Side-chain swaps in an antibody Fv against acyl carrier protein

The target was a bacterial acyl carrier protein, a small protein that carries growing acyl chains between enzymes.

Target sequence: MELEKLKEIIARELQHVKKEEITEDSRFVEDLNADSLDIVQIIMGIEEEFGIEIPEEASFQIKTVGEAHKAILKALGK

Starting Fv: VH: QVQLVQSGAEVKKPGSSVKVSCKASGYIFKIYNYEWVRQAPGQGLEWMGIIRLVRGKTDYNQRFKGRVTITADESTSTAYMELSSLRSEDTAVYYCARGGFGRQTYLPLWGQGTLVTVSS VL: DIVMTQTPLSLSVTPGQPASISCRSSQSLLNKIGINALHWYLQKPGQSPQLLIYEASNRASGVPDRFSGSGSGTDFTLKISRVEAEDVGVYYCMQRLESPLTFGQGTKLEIK

Predicted complex (target, then binder):
Amino acid sequence: MELEKLKEIIARELQHVKKEEITEDSRFVEDLNADSLDIVQIIMGIEEEFGIEIPEEASFQIKTVGEAHKAILKALGK
Amino acid sequence: QVQLVQSGAEVKKPGSSVKVSCKASGYIFKIYNYEWVRQAPGQGLEWMGIIRLVRGKTDYNQRFKGRVTITADESTSTAYMELSSLRSEDTAVYYCARGGFGRQTYLPLWGQGTLVTVSS
Amino acid sequence: DIVMTQTPLSLSVTPGQPASISCRSSQSLLNKIGINALHWYLQKPGQSPQLLIYEASNRASGVPDRFSGSGSGTDFTLKISRVEAEDVGVYYCMQRLESPLTFGQGTKLEIK
Repeated sequence: MELEKLKEIIARELQHVKKEEITEDSRFVEDLNADSLDIVQIIMGIEEEFGIEIPEEASFQIKTVGEAHKAILKALGK
Repeated sequence: QVQLVQSGAEVKKPGSSVKVSCKASGYIFKIYNYEWVRQAPGQGLEWMGIIRLVRGKTDYNQRFKGRVTITADESTSTAYMELSSLRSEDTAVYYCARGGFGRQTYLPLWGQGTLVTVSS
Repeated sequence: DIVMTQTPLSLSVTPGQPASISCRSSQSLLNKIGINALHWYLQKPGQSPQLLIYEASNRASGVPDRFSGSGSGTDFTLKISRVEAEDVGVYYCMQRLESPLTFGQGTKLEIK
């Protein structure tokens, strides 16, 4: 399932965050304390896991886990 | 303003080394990749290598046989390319360019170029 | 290494007329997610290269719509619908499907 894999990627890149704490409403910066490098590492992990390309412009528009989930589904054609 | 500014022109003797700097401004340096491309007078473009800052990986064009070293200093937002054992054939304009992060493969931002002249 | 071949190597064009530049690669540039890793650059006289077209057909920011790219796999085309004086320079195609990154030989565009 794409959302569960996304949460796994986030928890791997953000060592202070547990997968169980993550919801689709979680904000990367405000709630998960991600900085710019963390966000880029998460985006790169998503691209690797799902075999997709996320445009740089779209990457900077993603603020919540739910938005990342929607971007993954769009790139996969779902 | 988003830009890459390179160090000034250099005149070098054969057998020496040159280190060209590429200072980034107007954006977050450490999330991008930095690449070097050279152009001999009247010739086309030749890729030299890349440093990927997020993963800390470098990759070099094997044509240079280990003579190229690409590094970065995050504290000064500056990428460097060092070319050793210089020959007259290394006379060229050296460009730095910024690649994207992730799967993006094109080079949207280029420095102004640095002329390196190798002569005795 | 992937060899990139451009034709023609030189063009002389009357202002307002179209121009077309071909780029052929020694192997397909279509990656496994369906994106062509083929990009076009313009180097104006005395300047560094500037990105025109990325991933075969997308115009870079600020590039006029008279520039268009097409093609897939091994055969790619850059078109200028109406050449202007500011379009003079050398056009390069570039691939990054595989390392090393390689460029075509360049196509010099001049105004007649």

The site was mostly helical, with a hydrophobic patch (L37, V40, I43, M44, F60) bordered by glutamates (E13, E47, E48, E56) and a loop from G51 to P55. Target residues carry no prefix; H: and L: mark the antibody's heavy and light chains, each numbered sequentially. All structures and binding outcomes were computational estimates, and none was measured.

Design 1. The swap L:L101A was predicted to be helpful relative to the starting Fv. Neither leucine nor alanine touched the target consistently, so contacts did not explain the gain. This became the best design so far.

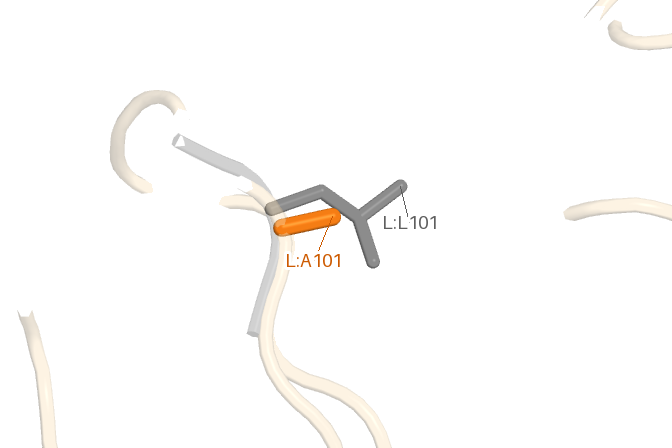
L:L101A, with the old side chain gray and the new one orange; target residues, blue in close-ups, were too distant to draw. Throughout, dashed lines are the polar contacts of just the one model drawn; the text goes by what most predictions agree on, which may be fewer bonds.

Design 2. H:V54Y, in CDR-H2, was predicted to be very harmful and was dropped. Valine had rested against L37 and M44, whereas the tyrosine variant could not be placed reliably on the target. The ring was probably too large for that spot.

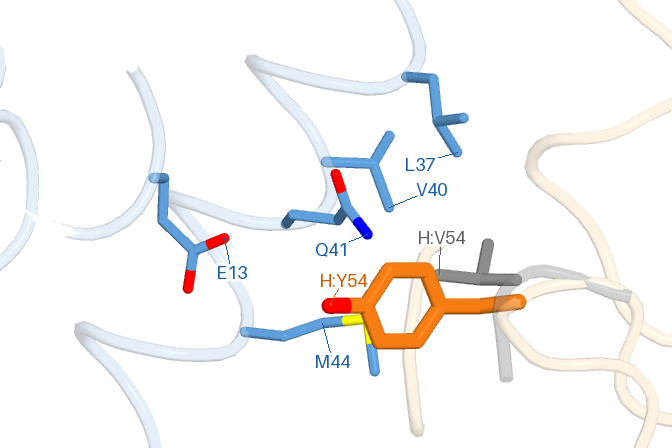
H:V54Y laid onto the earlier design's pose, with target E13, L37, V40, Q41 and M44.

Design 3. For H:Y32N, in CDR-H1, the predicted effect was strongly harmful. Tyrosine had leaned on E56 and hydrogen-bonded to it. Asparagine may have been too short to do the same, although the variant's binding geometry was uncertain. Tyrosine stayed.

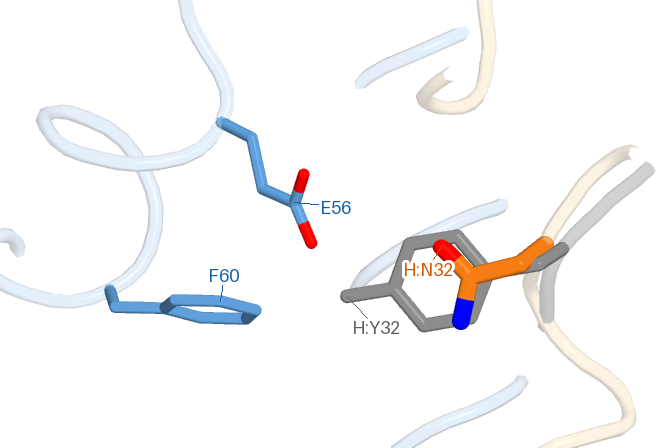
H:Y32N beside target E56 and F60.

Design 4. H:R103Y and H:Q104K, made together in CDR-H3, were predicted to be helpful. Arginine had contacted E47, E53 and the I52 backbone; tyrosine instead lay against M44 and E48, hydrogen-bonding to the latter. Glutamine had touched E53 and E56, bonding to the E56 backbone; lysine formed a salt bridge with E47, lay along E53 and P55, and bonded to the I54 backbone. Elsewhere, H:V54 reached V40, H:R55 gained E13 and the Q41 backbone, and H:Y32 lost its hold on E56. Shifting the positive charge may have satisfied E47 while letting a ring cover M44, but neither swap could be credited alone. Both were carried forward.

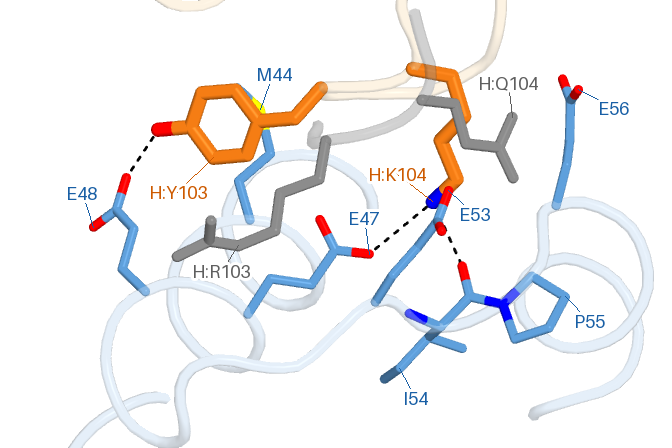
H:R103Y and H:Q104K among target M44, E47, E48, E53, I54, P55 and E56.

Design 5. Prediction marked H:R55P as very harmful, and it was discarded. Arginine had formed salt bridges with E13 and E48, bonded to the Q41 backbone and lain against M44. Proline, which has no charge or hydrogen-bond donor, kept no lasting contact. Neighboring H:V54 also lost V40, perhaps because the loop changed shape.

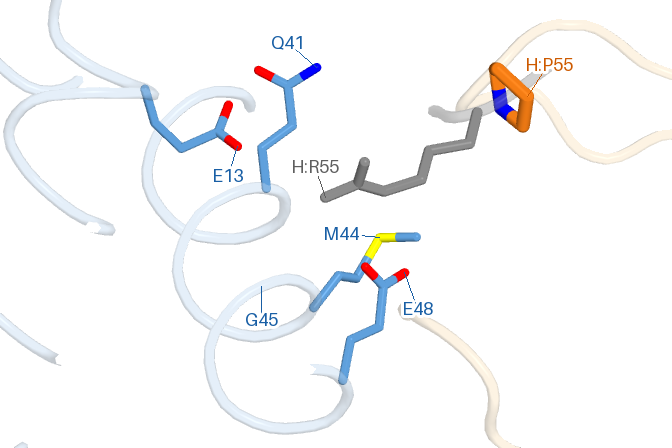
H:R55P with target E13, Q41, M44, G45 and E48.

Design 6. H:Y32V was predicted to be strongly harmful and was not kept. In the best design so far, tyrosine only grazed E56 and F60, and valine made no consistent contact. So small a loss hardly explained the outcome; the ring may have supported the antibody's own loops.

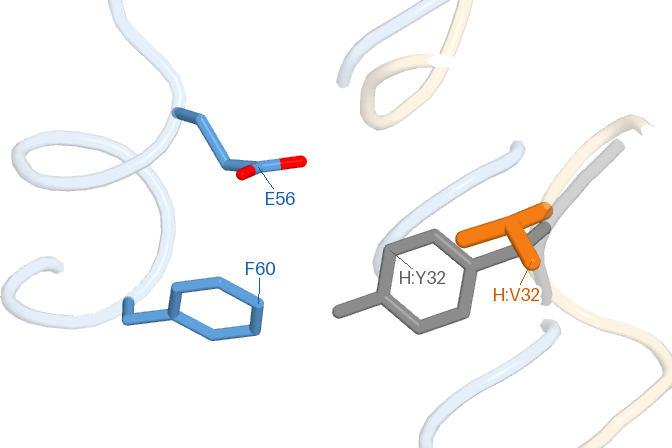
H:Y32V near target E56 and F60.

Design 7. The pair H:F101Y and H:Y103V was predicted to be harmless, with no clear gain. Like phenylalanine, H:Y101 covered V40, I43 and E56, but it traded F60 for M44 and its backbone bond to E56 for a hydrogen bond to S59. H:V103 gave up M44 and E48 for E47 and E53, while H:Y32 regained E56. Gains and losses apparently balanced, and design 4 remained the best design so far.

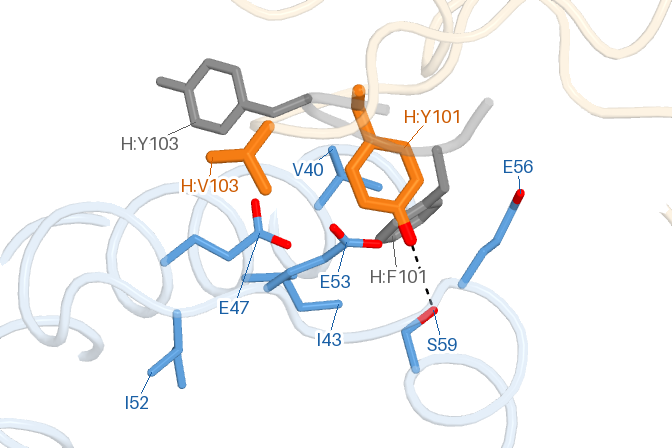
H:F101Y and H:Y103V with target V40, I43, E47, I52, E53, E56 and S59.

Design 8. H:R55L came out as harmful in the prediction. Leucine preserved the hydrophobic contact with M44 but lost the salt bridges to E13 and E48 and the bond to Q41. Nonpolar contact alone seemed insufficient here, and arginine stayed.

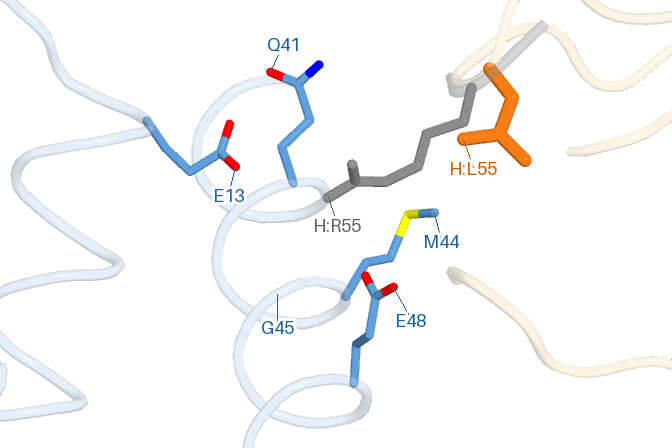
H:R55L beside target E13, Q41, M44, G45 and E48.

Design 9. H:G102W was predicted to be very harmful and was dropped. Glycine had just brushed V40 and M44, and with tryptophan no dependable arrangement of the complex emerged. The loop may have lacked room for an indole, or needed glycine's backbone flexibility.

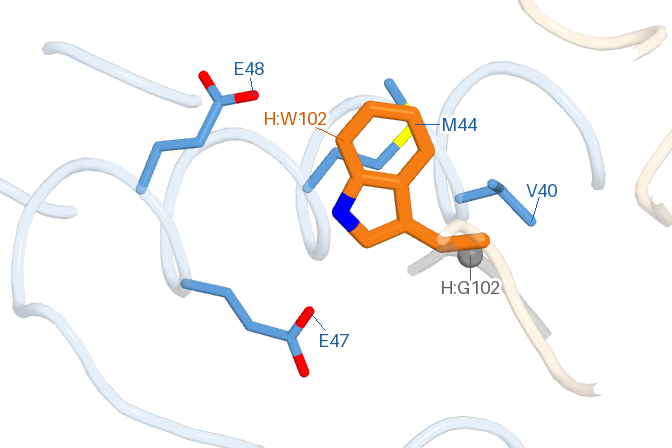
H:G102W with target V40, M44, E47 and E48.

Design 10. The computed effect of H:F101T was harmless, leaving the design about level. Threonine lost the ring's contacts with I43 and S59, but kept V40, F60 and the backbone bond to E56, and added a hydrogen bond to that glutamate. H:I31 also reached L37, and H:K104 reached E56. These gains plausibly offset the smaller hydrophobic surface. The swap was not adopted.

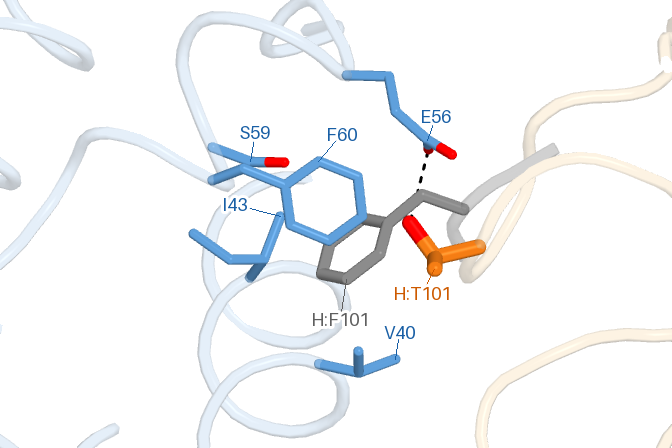
H:F101T among target V40, I43, E56, S59 and F60.

Design 11. Together, H:Y103H and L:I33L were predicted to be harmful. Histidine retained tyrosine's contacts with M44 and E48, including the hydrogen bond, and also touched E47. In CDR-L1, leucine held G51 and I52 but lost isoleucine's contact with E53. Either the smaller ring or the altered branching could have been responsible, and neither was kept.

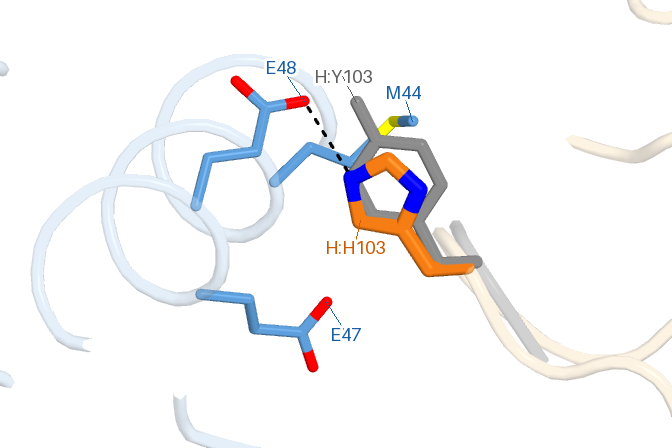
H:Y103H with target M44, E47 and E48.

Design 12. Combining H:G100T with L:I33T was also predicted to be harmful. H:T100 pressed against E56, which glycine had only skimmed, while H:F101 lost I43 and its backbone bond to E56. L:T33 kept G51 and I52 but lost E53. Added bulk may have displaced CDR-H3, though its effect could not be separated from the light-chain swap. Both were dropped.

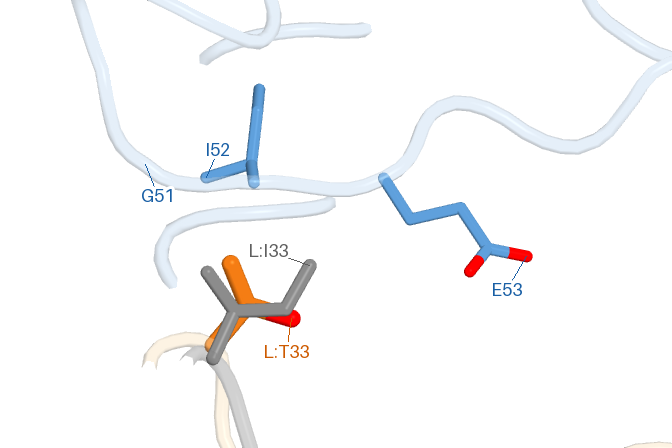
L:I33T beside target G51, I52 and E53.

Design 13. H:R55Y was predicted to be strongly harmful and was discarded. Of arginine's partners, tyrosine kept only M44. Proline, leucine and tyrosine had all lost E13, Q41 and E48, suggesting that this position depended on a long, positively charged side chain.

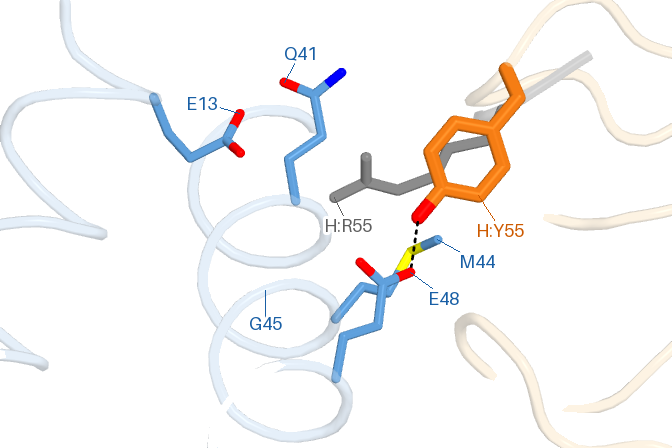
H:R55Y near target E13, Q41, M44, G45 and E48.

Design 14. With H:V54S, the predicted effect was very harmful. Valine had nestled against L37, V40 and M44, and the serine variant had no trustworthy placement. Taken with the tyrosine result, this pointed to a need for both compact size and hydrophobicity. Valine stayed.

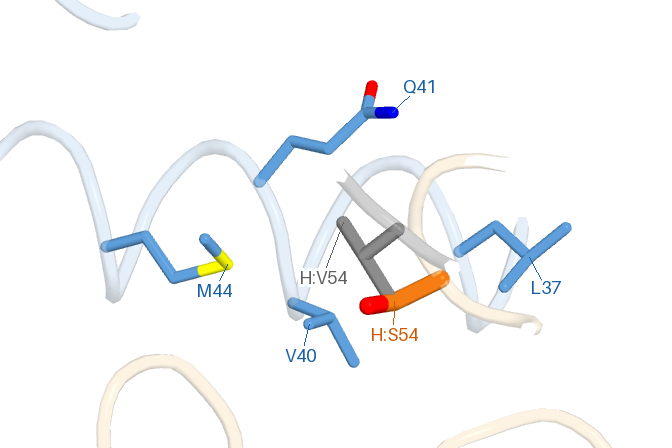
H:V54S with target L37, V40, Q41 and M44.

Design 15. H:Y32R was predicted to be harmful and was not kept. Arginine formed a salt bridge with E56, where tyrosine had only grazed E56 and F60. That pairing may explain why it cost less than valine, but it apparently did not replace what the ring provided.

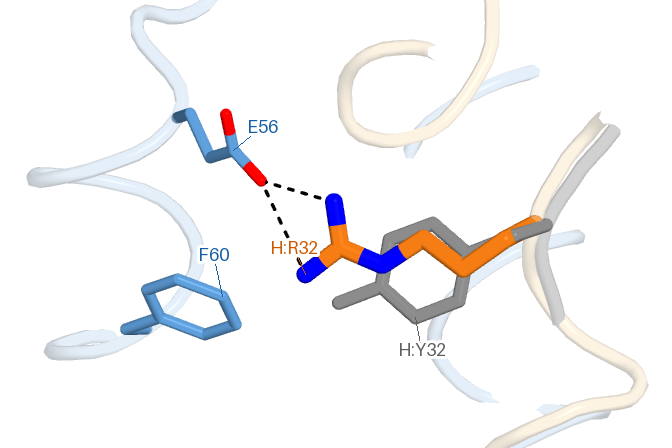
H:Y32R beside target E56 and F60.

Design 16. H:F101Y on its own was predicted to be helpful and was kept. Tyrosine covered V40, I43, E56, S59 and F60, as phenylalanine had. The backbone bond to E56 disappeared, while H:Y106 gained a hydrogen bond to that residue. The new hydroxyl had no evident partner, so the benefit may have come from a small loop adjustment. The result also suggested that H:Y103V had canceled this gain in design 7.

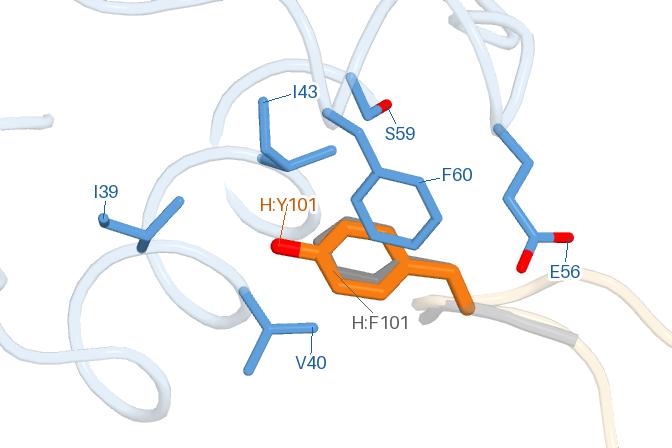
H:F101Y among target I39, V40, I43, E56, S59 and F60.

Design 16 was the best overall, carrying L:L101A, H:F101Y, H:R103Y and H:Q104K. It was predicted to be a large improvement on the starting Fv, with a confidently modeled interface.

Final Fv: VH: QVQLVQSGAEVKKPGSSVKVSCKASGYIFKIYNYEWVRQAPGQGLEWMGIIRLVRGKTDYNQRFKGRVTITADESTSTAYMELSSLRSEDTAVYYCARGGYGYKTYLPLWGQGTLVTVSS VL: DIVMTQTPLSLSVTPGQPASISCRSSQSLLNKIGINALHWYLQKPGQSPQLLIYEASNRASGVPDRFSGSGSGTDFTLKISRVEAEDVGVYYCMQRLESPATFGQGTKLEIK

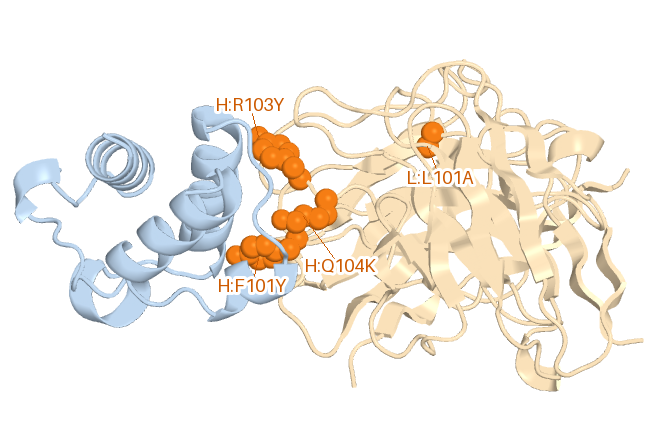
The final complex, with the target pale blue, the antibody pale orange and the side chains changed from the start as orange spheres.

Against this target, the predictions favored covering the hydrophobic patch while meeting the surrounding glutamates with positive charges and hydrogen-bond donors. In CDR-H2, that meant compact, nonpolar H:V54 on L37, V40 and M44, and long, cationic H:R55 reaching E13 and E48. In CDR-H3, it meant H:Y101 over V40, I43 and F60, although threonine was tolerated there, and the combination of H:Y103 on M44 and E48 with H:K104 at E47. H:I31 on the patch, H:Y106 at E56, and L:I33 and L:I35 along the target loop completed the interface. The predictions also favored keeping H:Y32 despite its faint contacts.

They disfavored a bulky ring or small polar residue in place of H:V54, uncharged replacements for H:R55, and a large side chain at H:G102. Changes to H:G100 and L:I33 looked unfavorable too, but were seen only in paired swaps. Even on this acidic surface, a new salt bridge did not guarantee better predicted binding.